Designing an antibody Fv against a glutaredoxin family protein

The target is a glutaredoxin family protein from Enterococcaceae: MSKDSKVIVFSKAGCGQCFGAKMFLKQHNIPFEEIDIEASDENRKNFDQYGFDSLPVIVSPVIEPFSGFRPSNLQEIKEGMIS

The starting Fv, with heavy (H:) and light (L:) chains each numbered sequentially, is: VH: QVQLQQSDAELVKPGASVKISCKASGYTFPFLYIHWVKQKPEQGLEWIGYIVLETGLTKYNEKFKGKATLTADKSSSTAYMQLNSLTSEDSAVYFCKMGGALYWGQGTTLTVSS VL: DIVMTQSQKFMSTSLGNRVSVTCKASQNVGDDVAWFQQKPGQSPKTLIYSASNRASGVPDRFTGSGSGTDFTLTINNVQSEDLAEYFCQQSKRLPYTFGGGTKLEIK

The predicted pose of the binder on its target:
């Protein structure tokens, strides 16, 4: 089911909340792709699509996109992606 | 730029069913959460549920289970909401909305007339 | 279900004034509150997410505040285009629920 789906983390270097979100995902073995919004114009455009002004932006097949390090949202992603 | 285009207004008889569409375009990145919201004249908004366009995963407001069925066609980037057993209480404007902060469809007016 | 209560259905103001639209949740929703603007005959538009963060493209005269159960949308320097109905919404628990709306009139 969700093993073919990944969480997407929009981030940049030096972003503390991005680090917190990535650590949560790593610690719980949740596969994710990191998109550095400063690495290319395309990455920035993809980030802008979601309409948030702050990082990280977390996109998943489990709950709707959100911004920031939000442990309760990440817990919900964990529960929706693993048993 | 993302756009959500909804199907045209509907006039239907009580007891019928209707299927409202919401076509997403201009997006380049998954996952698209398409929410459905009901608005009756001079009344507030009610959240019906959402569907993830790419996976078909749904969540429903329990109040609308049995009334509304959400489906998606990934190949046409279109979400659908079917409303069954229509009554005058179902007459409303129905919006689709992309998850995240920005994009709403233009609304589809449903009139159920005896 | 979590009930979102906007106690003022109508508010009237003058150009340039500051107004505050309030919303009270029936239980703690943290900061999982959004504010929407709906102009007559139009779709809603997202103004504020996560209680206090402006959506992209929203003027900085719109500010959101509050957490837990009490939330406020403040409009500074009210402009004629701010004639609209304003709704709060919680997204802490399913089903997501909206406040009843507050219509802002400009004299």
């Amino acid at each position: 089911m969700s093993k073919d789906s990944k969480v997407i983390v929009f981030s940049k270097a030096g972003c503390g909340q991005c680090f917190g979100a990535k650590m949560f995902l790593k610690q719980h073995n949740i596969p994710f792709e990191e998109i550095d919004i400063e690495a290319s114009d395309e990455n920035r455009k993809n980030f802008d699509q979601y309409g948030f002004d702050s990082l990280p932006v977390i996109v998943s097949p489990v709950i709707e996109p959100f911004s920031g390090f939000r442990p309760s949202n990440l817990q919900e992603i964990k529960e929706g992606m693993i048993s | 730029q993302v756009q959500l285009q909804q199907s045209d207004a509907e006039l239907v008889k009580p007891g019928a069913s209707v299927k409202i569409s919401c076509k997403a375009s201009g997006y380049t990145f998954p996952f698209l959460y398409i929410h459905w919201v009901k608005q009756k004249p001079e009344q507030g908004l009610e959240w019906i549920g959402y569907i993830v366009l790419e996976t078909g995963l749904t969540k429903y407001n329990e109040k609308f289970k049995g009334k509304a069925t959400l489906t998606a066609d990934k190949s046409s980037s279109t979400a659908y909401m079917q409303l069954n057993s229509l009554t005058s209480e179902d007459s409303a404007v129905y919006f689709c909305k992309m998850g995240g902060a920005l994009y709403w469809g233009q609304g589809t007016t449903l009139t159920v007339s005896s | 279900d979590i009930v979102m209560t906007q106690s003022q259905k109508f508010m009237s103001t003058s150009l340039g004034n500051r107004v505050s639209v309030t919303c009270k949740a029936s239980q703690n929703v943290g900061d999982d509150v959004a504010w929407f603007q709906q102009k007559p005959g139009q779709s809603p538009k997202t103004l504020i997410y996560s209680a206090s963060n402006r959506a992209s493209g929203v003027p900085d005269r719109f500010t959101g505040s509050g957490s837990g159960t009490d939330f406020t949308l403040t409009i500074n320097n009210v402009q004629s285009e701010d004639l609209a109905e304003y709704f709060c919404q919680q997204s802490k628990r399913l089903p997501y629920t909206f406040g009843g709306g507050t219509k802002l009139e400009i004299k």

All structures here are computer models, and all effects on binding are predicted from them rather than measured.

What does the first substitution, H:Y50F, do to binding? It is predicted to impair it. The tyrosine in CDR-H2 hydrogen-bonds to the backbone of target V62. Phenylalanine keeps the ring but has no lasting contact, which suggests that the hydroxyl is the useful part.

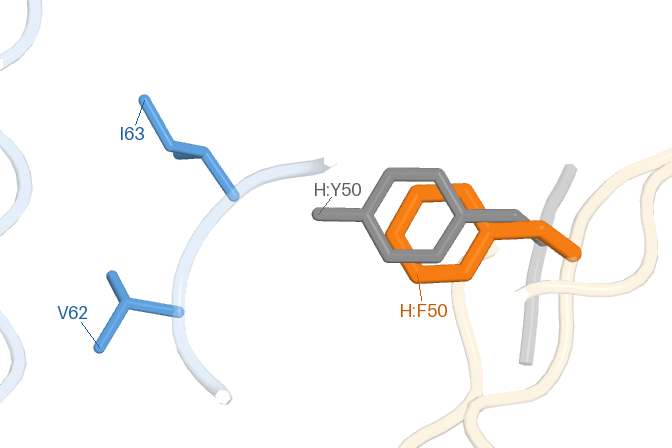
H:Y50F beside target V62 and I63, with the old side chain gray, the new one orange and target residues blue. Each close-up shows one of several predicted models, with close polar atoms joined by dashes; the discussion ignores those that don't recur across predictions.

Does L:Y49E weaken or strengthen the association? In the model it weakens it. This framework tyrosine rests against target F52 and hydrogen-bonds to the backbone of D53. Glutamate holds neither, and its negative charge probably sits poorly near that aspartate.

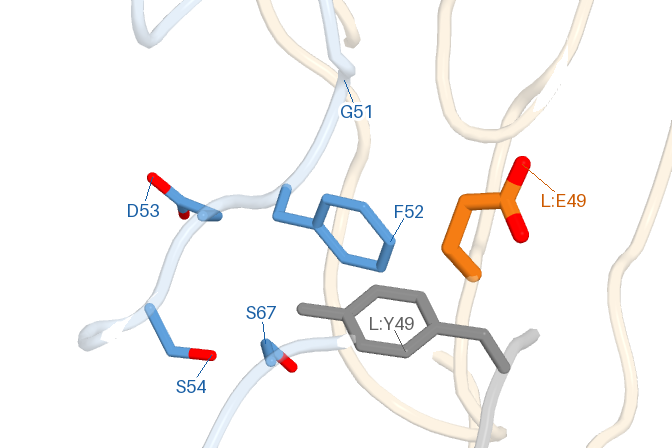
L:Y49E with target G51, F52, D53 and S54.

Does H:G99P give the target a stronger partner? No, a far weaker one is predicted. The CDR-H3 glycine only grazes target E64 and P65, and the variant cannot be placed reliably, so contacts offer no explanation. Proline may forbid a backbone shape that glycine allows.

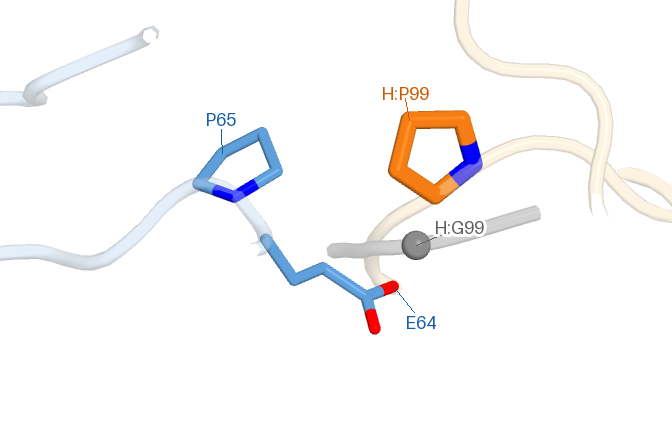
H:G99P near target E64 and P65.

How does H:F29L affect affinity? There is no discernible computed effect, so the starting design remains the current lead. The CDR-H1 phenylalanine lies against target I8, F10, I35, N46 and Y50, while leucine reaches only the last two. The contacts do not explain why this loss is tolerated.

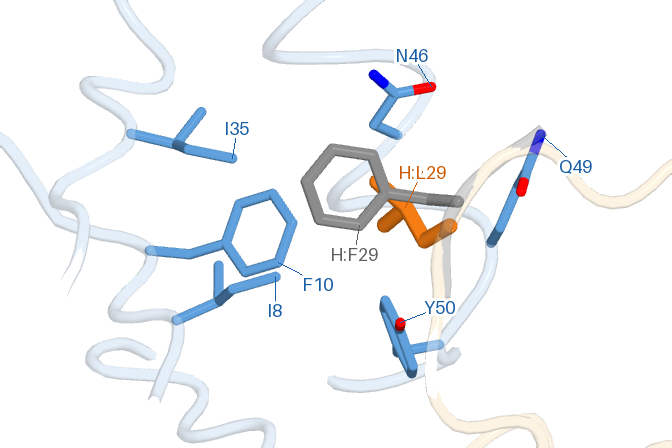
H:F29L among target I8, F10, I35, N46 and Y50.

Is binding worse or better with L:D32Y? It is predicted to be better, and the variant becomes the current lead. The CDR-L1 aspartate forms a salt bridge with target R70. Tyrosine instead lies along R70 and N73 and hydrogen-bonds to N73. The trade probably pays because neighbouring L:D31 already offers that arginine a negative charge, while the ring covers more surface.

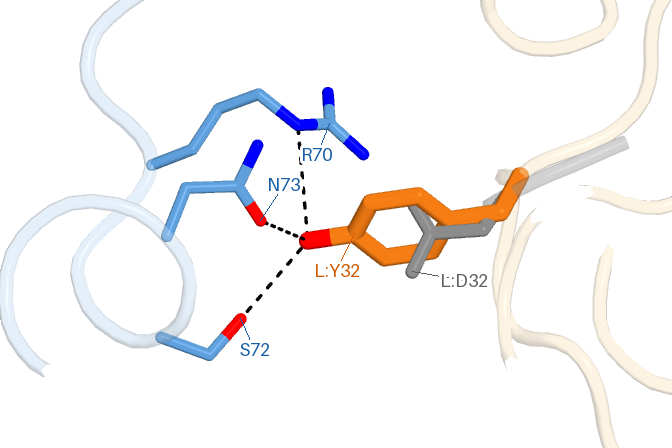
L:D32Y with target R70, S72 and N73.

What is the outcome of H:P30R? Modelled binding improves, and the substitution is carried forward. Proline in CDR-H1 touches target I8. Arginine keeps that contact, adds a salt bridge to target E33, and hydrogen-bonds through its backbone to target Y50. A long aliphatic stem with a charged tip seems well suited to a hydrophobic residue near an acidic one.

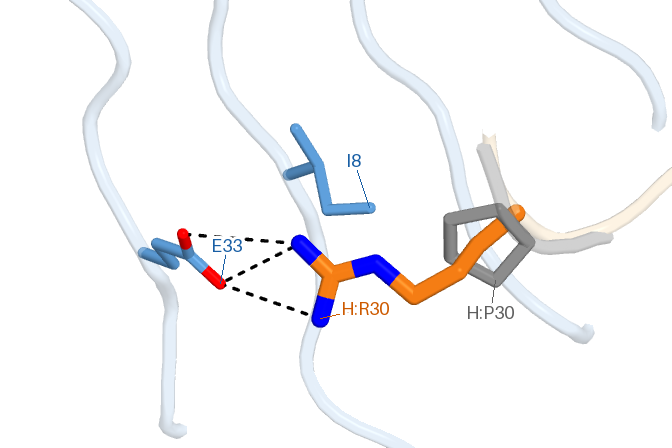
H:P30R beside target I8 and E33.

Does L:Y49N loosen or tighten the association? The prediction is that it loosens it. Asparagine only brushes target F52 and loses the hydrogen bond to the D53 backbone. Since both an acidic and a neutral replacement fare worse, the likely common cause is the loss of tyrosine's ring and reach.

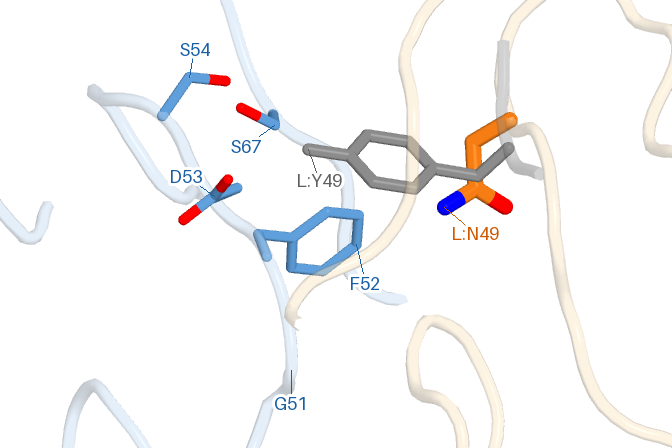
L:Y49N near target G51, F52, D53 and S54.

Does H:Y103P make a stronger partner than the current lead? No, it is expected to be much weaker. The CDR-H3 tyrosine leans on target Q49, whereas proline makes no consistent contact. The backbone hydrogen bond between H:A101 and target Y50 also disappears, suggesting that proline disturbs the loop beyond its own position.

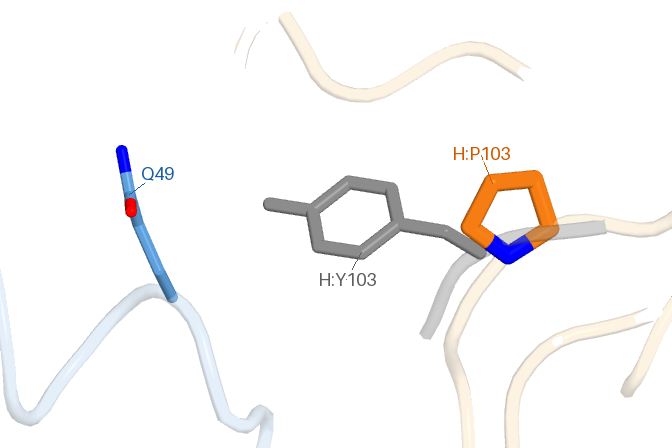
H:Y103P beside target Q49.

What effect does H:R30I have on affinity? Predicted affinity decreases. Isoleucine meets target I8 and V59 but gives up the E33 salt bridge and the backbone hydrogen bond to target Y50. Next door, H:F29 loses target I8, F10 and I35. Hydrophobic contact alone apparently cannot replace what arginine supplies.

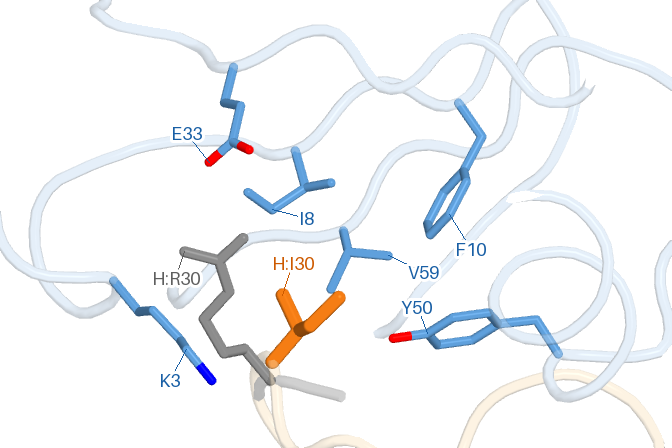
H:R30I with target I8, E33, Y50 and V59.

Is binding worse or better with H:Y27W + H:F31V + H:Y33H? Worse, according to the model. In CDR-H1, tryptophan gains contact with target Q49 and Y50, but valine no longer reaches target S60 and P61. Histidine keeps hydrogen bonds to the target backbone at S60 and I63 while losing those at P61 and V62. A looser hold on this loop is a plausible cause, though the step cannot single out one substitution.

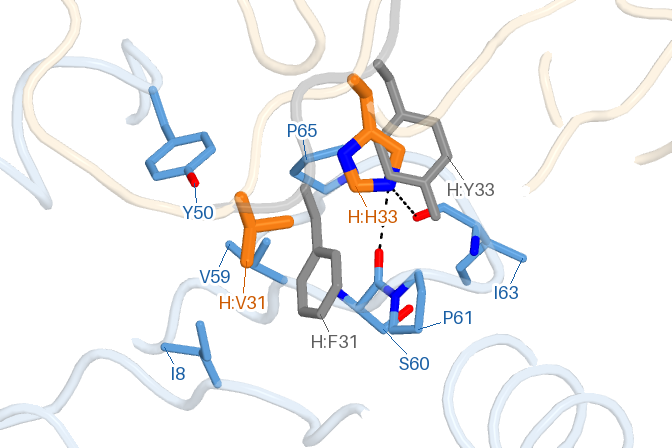
H:F31V + H:Y33H with target I8, V59, S60, P61, I63 and P65.

What does H:L57K + H:A101P + L:N53K do to binding? It improves predicted binding, and all three substitutions enter the current lead. Proline in CDR-H3 stays against target G51 and F52, though alanine's backbone hydrogen bond to target Y50 is gone. The CDR-H2 lysine merely skims target P61 and V62, and the CDR-L2 lysine skims target S54. Proline may steady the loop, and the lysines may complement nearby acidic residues, but none can be credited individually.

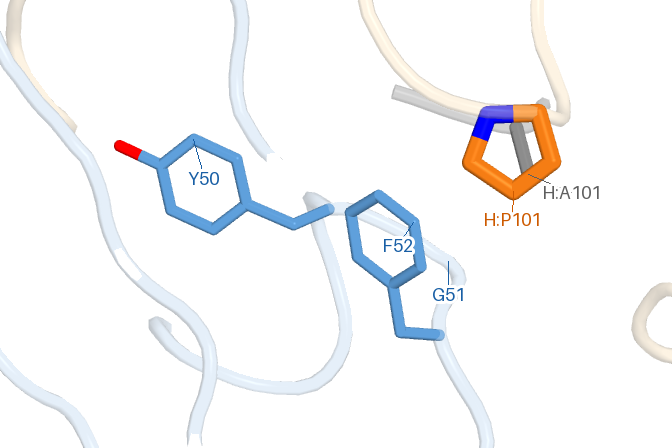
H:A101P beside target Y50, G51 and F52.

Does H:R30V + H:F31L + L:Y49A weaken or strengthen the association? It greatly weakens it in the model. Valine loses the salt bridge to target E33 and the contacts with K3 and I8, leucine lets go of target P61, and alanine reaches neither target F52 nor D53. Shortening side chains in both chains probably compounds the cost, although each one's share is unknown.

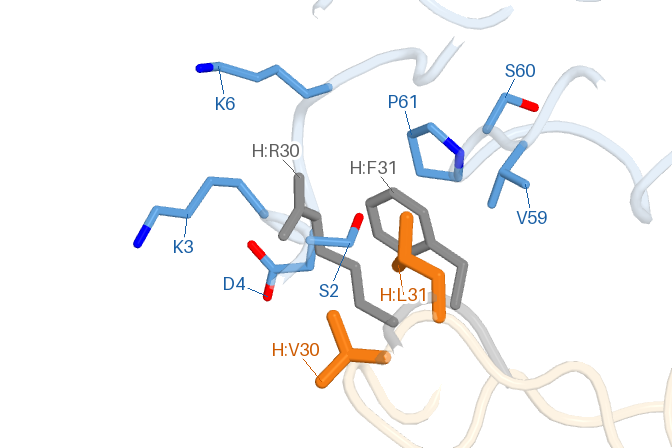
H:R30V + H:F31L with target K3, D4, V59, S60 and P61.

Does H:G99S give the target a stronger partner? No, the predicted strength is equivalent, and glycine stays. Serine hydrogen-bonds to target E64 and sits against E64 and P65, where glycine makes little contact. There seems to be room for a small side chain, but added contacts need not bring a net gain.

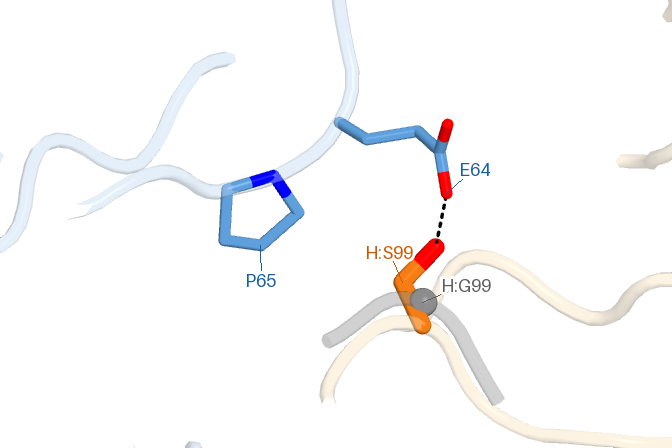
H:G99S next to target E64 and P65.

How does affinity respond to H:K57R? Computed affinity is about the same, so lysine is kept. Arginine turns a glancing contact into a hydrogen bond with the backbone of target P61. Such a bond may do little more than replace one with water.

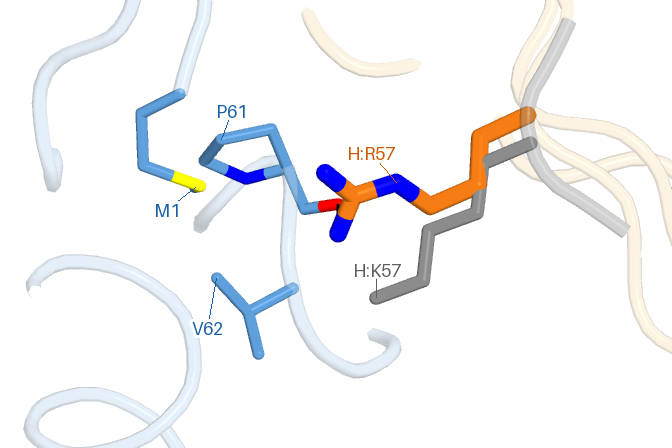
H:K57R near target M1, P61 and V62.

Is binding worse or better with H:G99P + H:G100T + H:P101K? It is predicted to be far worse. The new proline meets target P65, but threonine finds no stable partner, and lysine keeps target F52 while losing G51. These modest contact changes hardly explain so large a drop. An altered CDR-H3 backbone might, in keeping with the result for H:G99P alone.

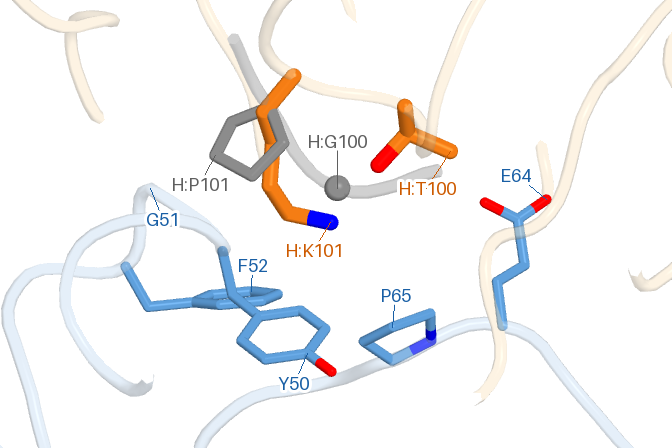
H:G100T + H:P101K with target Y50, G51, F52, E64 and P65.

What is the outcome of H:G26Q + H:F29I + L:D31S? Modelled binding is impaired. Glutamine adds a backbone hydrogen bond to target Q49, but isoleucine loses target I8, F10 and N46, and serine replaces the salt bridge to target R70 with a hydrogen bond. H:R30 also loses its bridge to target E33. Since H:F29L is tolerated in an earlier step, the missing charge pairs may matter more than the missing ring, though this step does not separate them.

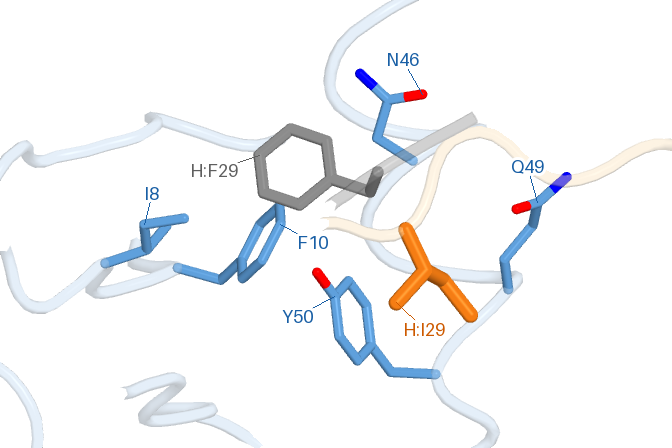
H:F29I among target I8, F10, N46, Q49 and Y50.

Does L:Y32D weaken or strengthen the association? It is predicted to weaken it, so tyrosine stays. Aspartate restores the salt bridge to target R70 but gives up the ring's contacts and the hydrogen bonds to target S72 and N73. The reversal supports the idea that broad contact here is worth more than another negative charge.

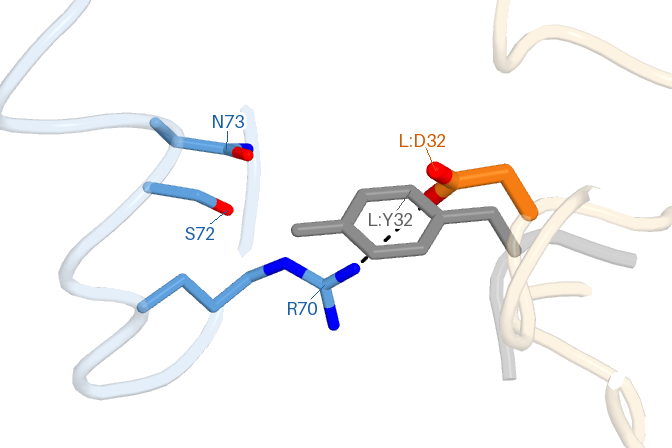
L:Y32D beside target R70, S72 and N73.

The best design overall carries H:P30R + H:L57K + H:A101P + L:D32Y + L:N53K. It is predicted to bind far better than the start, with moderate confidence in the modelled interface. Its sequence is: VH: QVQLQQSDAELVKPGASVKISCKASGYTFRFLYIHWVKQKPEQGLEWIGYIVLETGKTKYNEKFKGKATLTADKSSSTAYMQLNSLTSEDSAVYFCKMGGPLYWGQGTTLTVSS VL: DIVMTQSQKFMSTSLGNRVSVTCKASQNVGDYVAWFQQKPGQSPKTLIYSASKRASGVPDRFTGSGSGTDFTLTINNVQSEDLAEYFCQQSKRLPYTFGGGTKLEIK

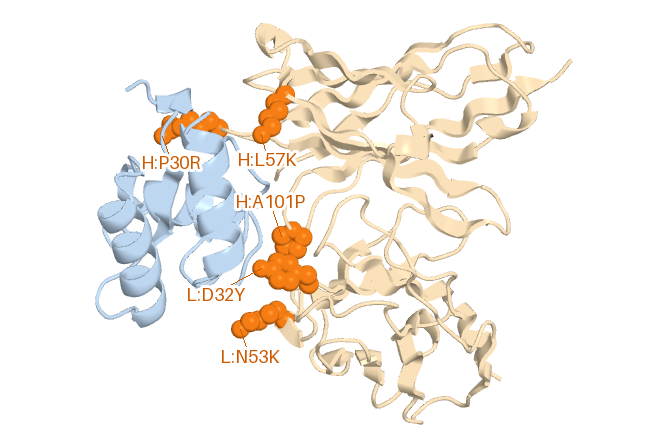
The final complex, with the target pale blue, the binder pale orange and side chains that differ from the start as orange spheres.

The predictions favor a binder that spreads aromatic side chains over this target and pairs with its charges at chosen points. In CDR-H1, they favor arginine at H:30, spanning target I8 and E33, beside phenylalanine or leucine at H:29. H:F31 and H:Y33 hold the target loop from S60 to P65, although neither is tested alone. In the light chain, the predictions favor tyrosine at L:49 against target F52 and D53, and tyrosine at L:32 against target R70 and N73, with L:D31 supplying the salt bridge. Tyrosine is also preferred to phenylalanine at H:50, though its hydrogen bond is not evident in the final model.

In CDR-H3, the predictions favor glycine or serine at H:99 and support H:P101 only as a group with H:K57 and L:K53. They argue against proline at H:99 or H:103, against shorter replacements for H:R30 or L:Y49, and against assuming that an extra hydrogen bond raises predicted affinity.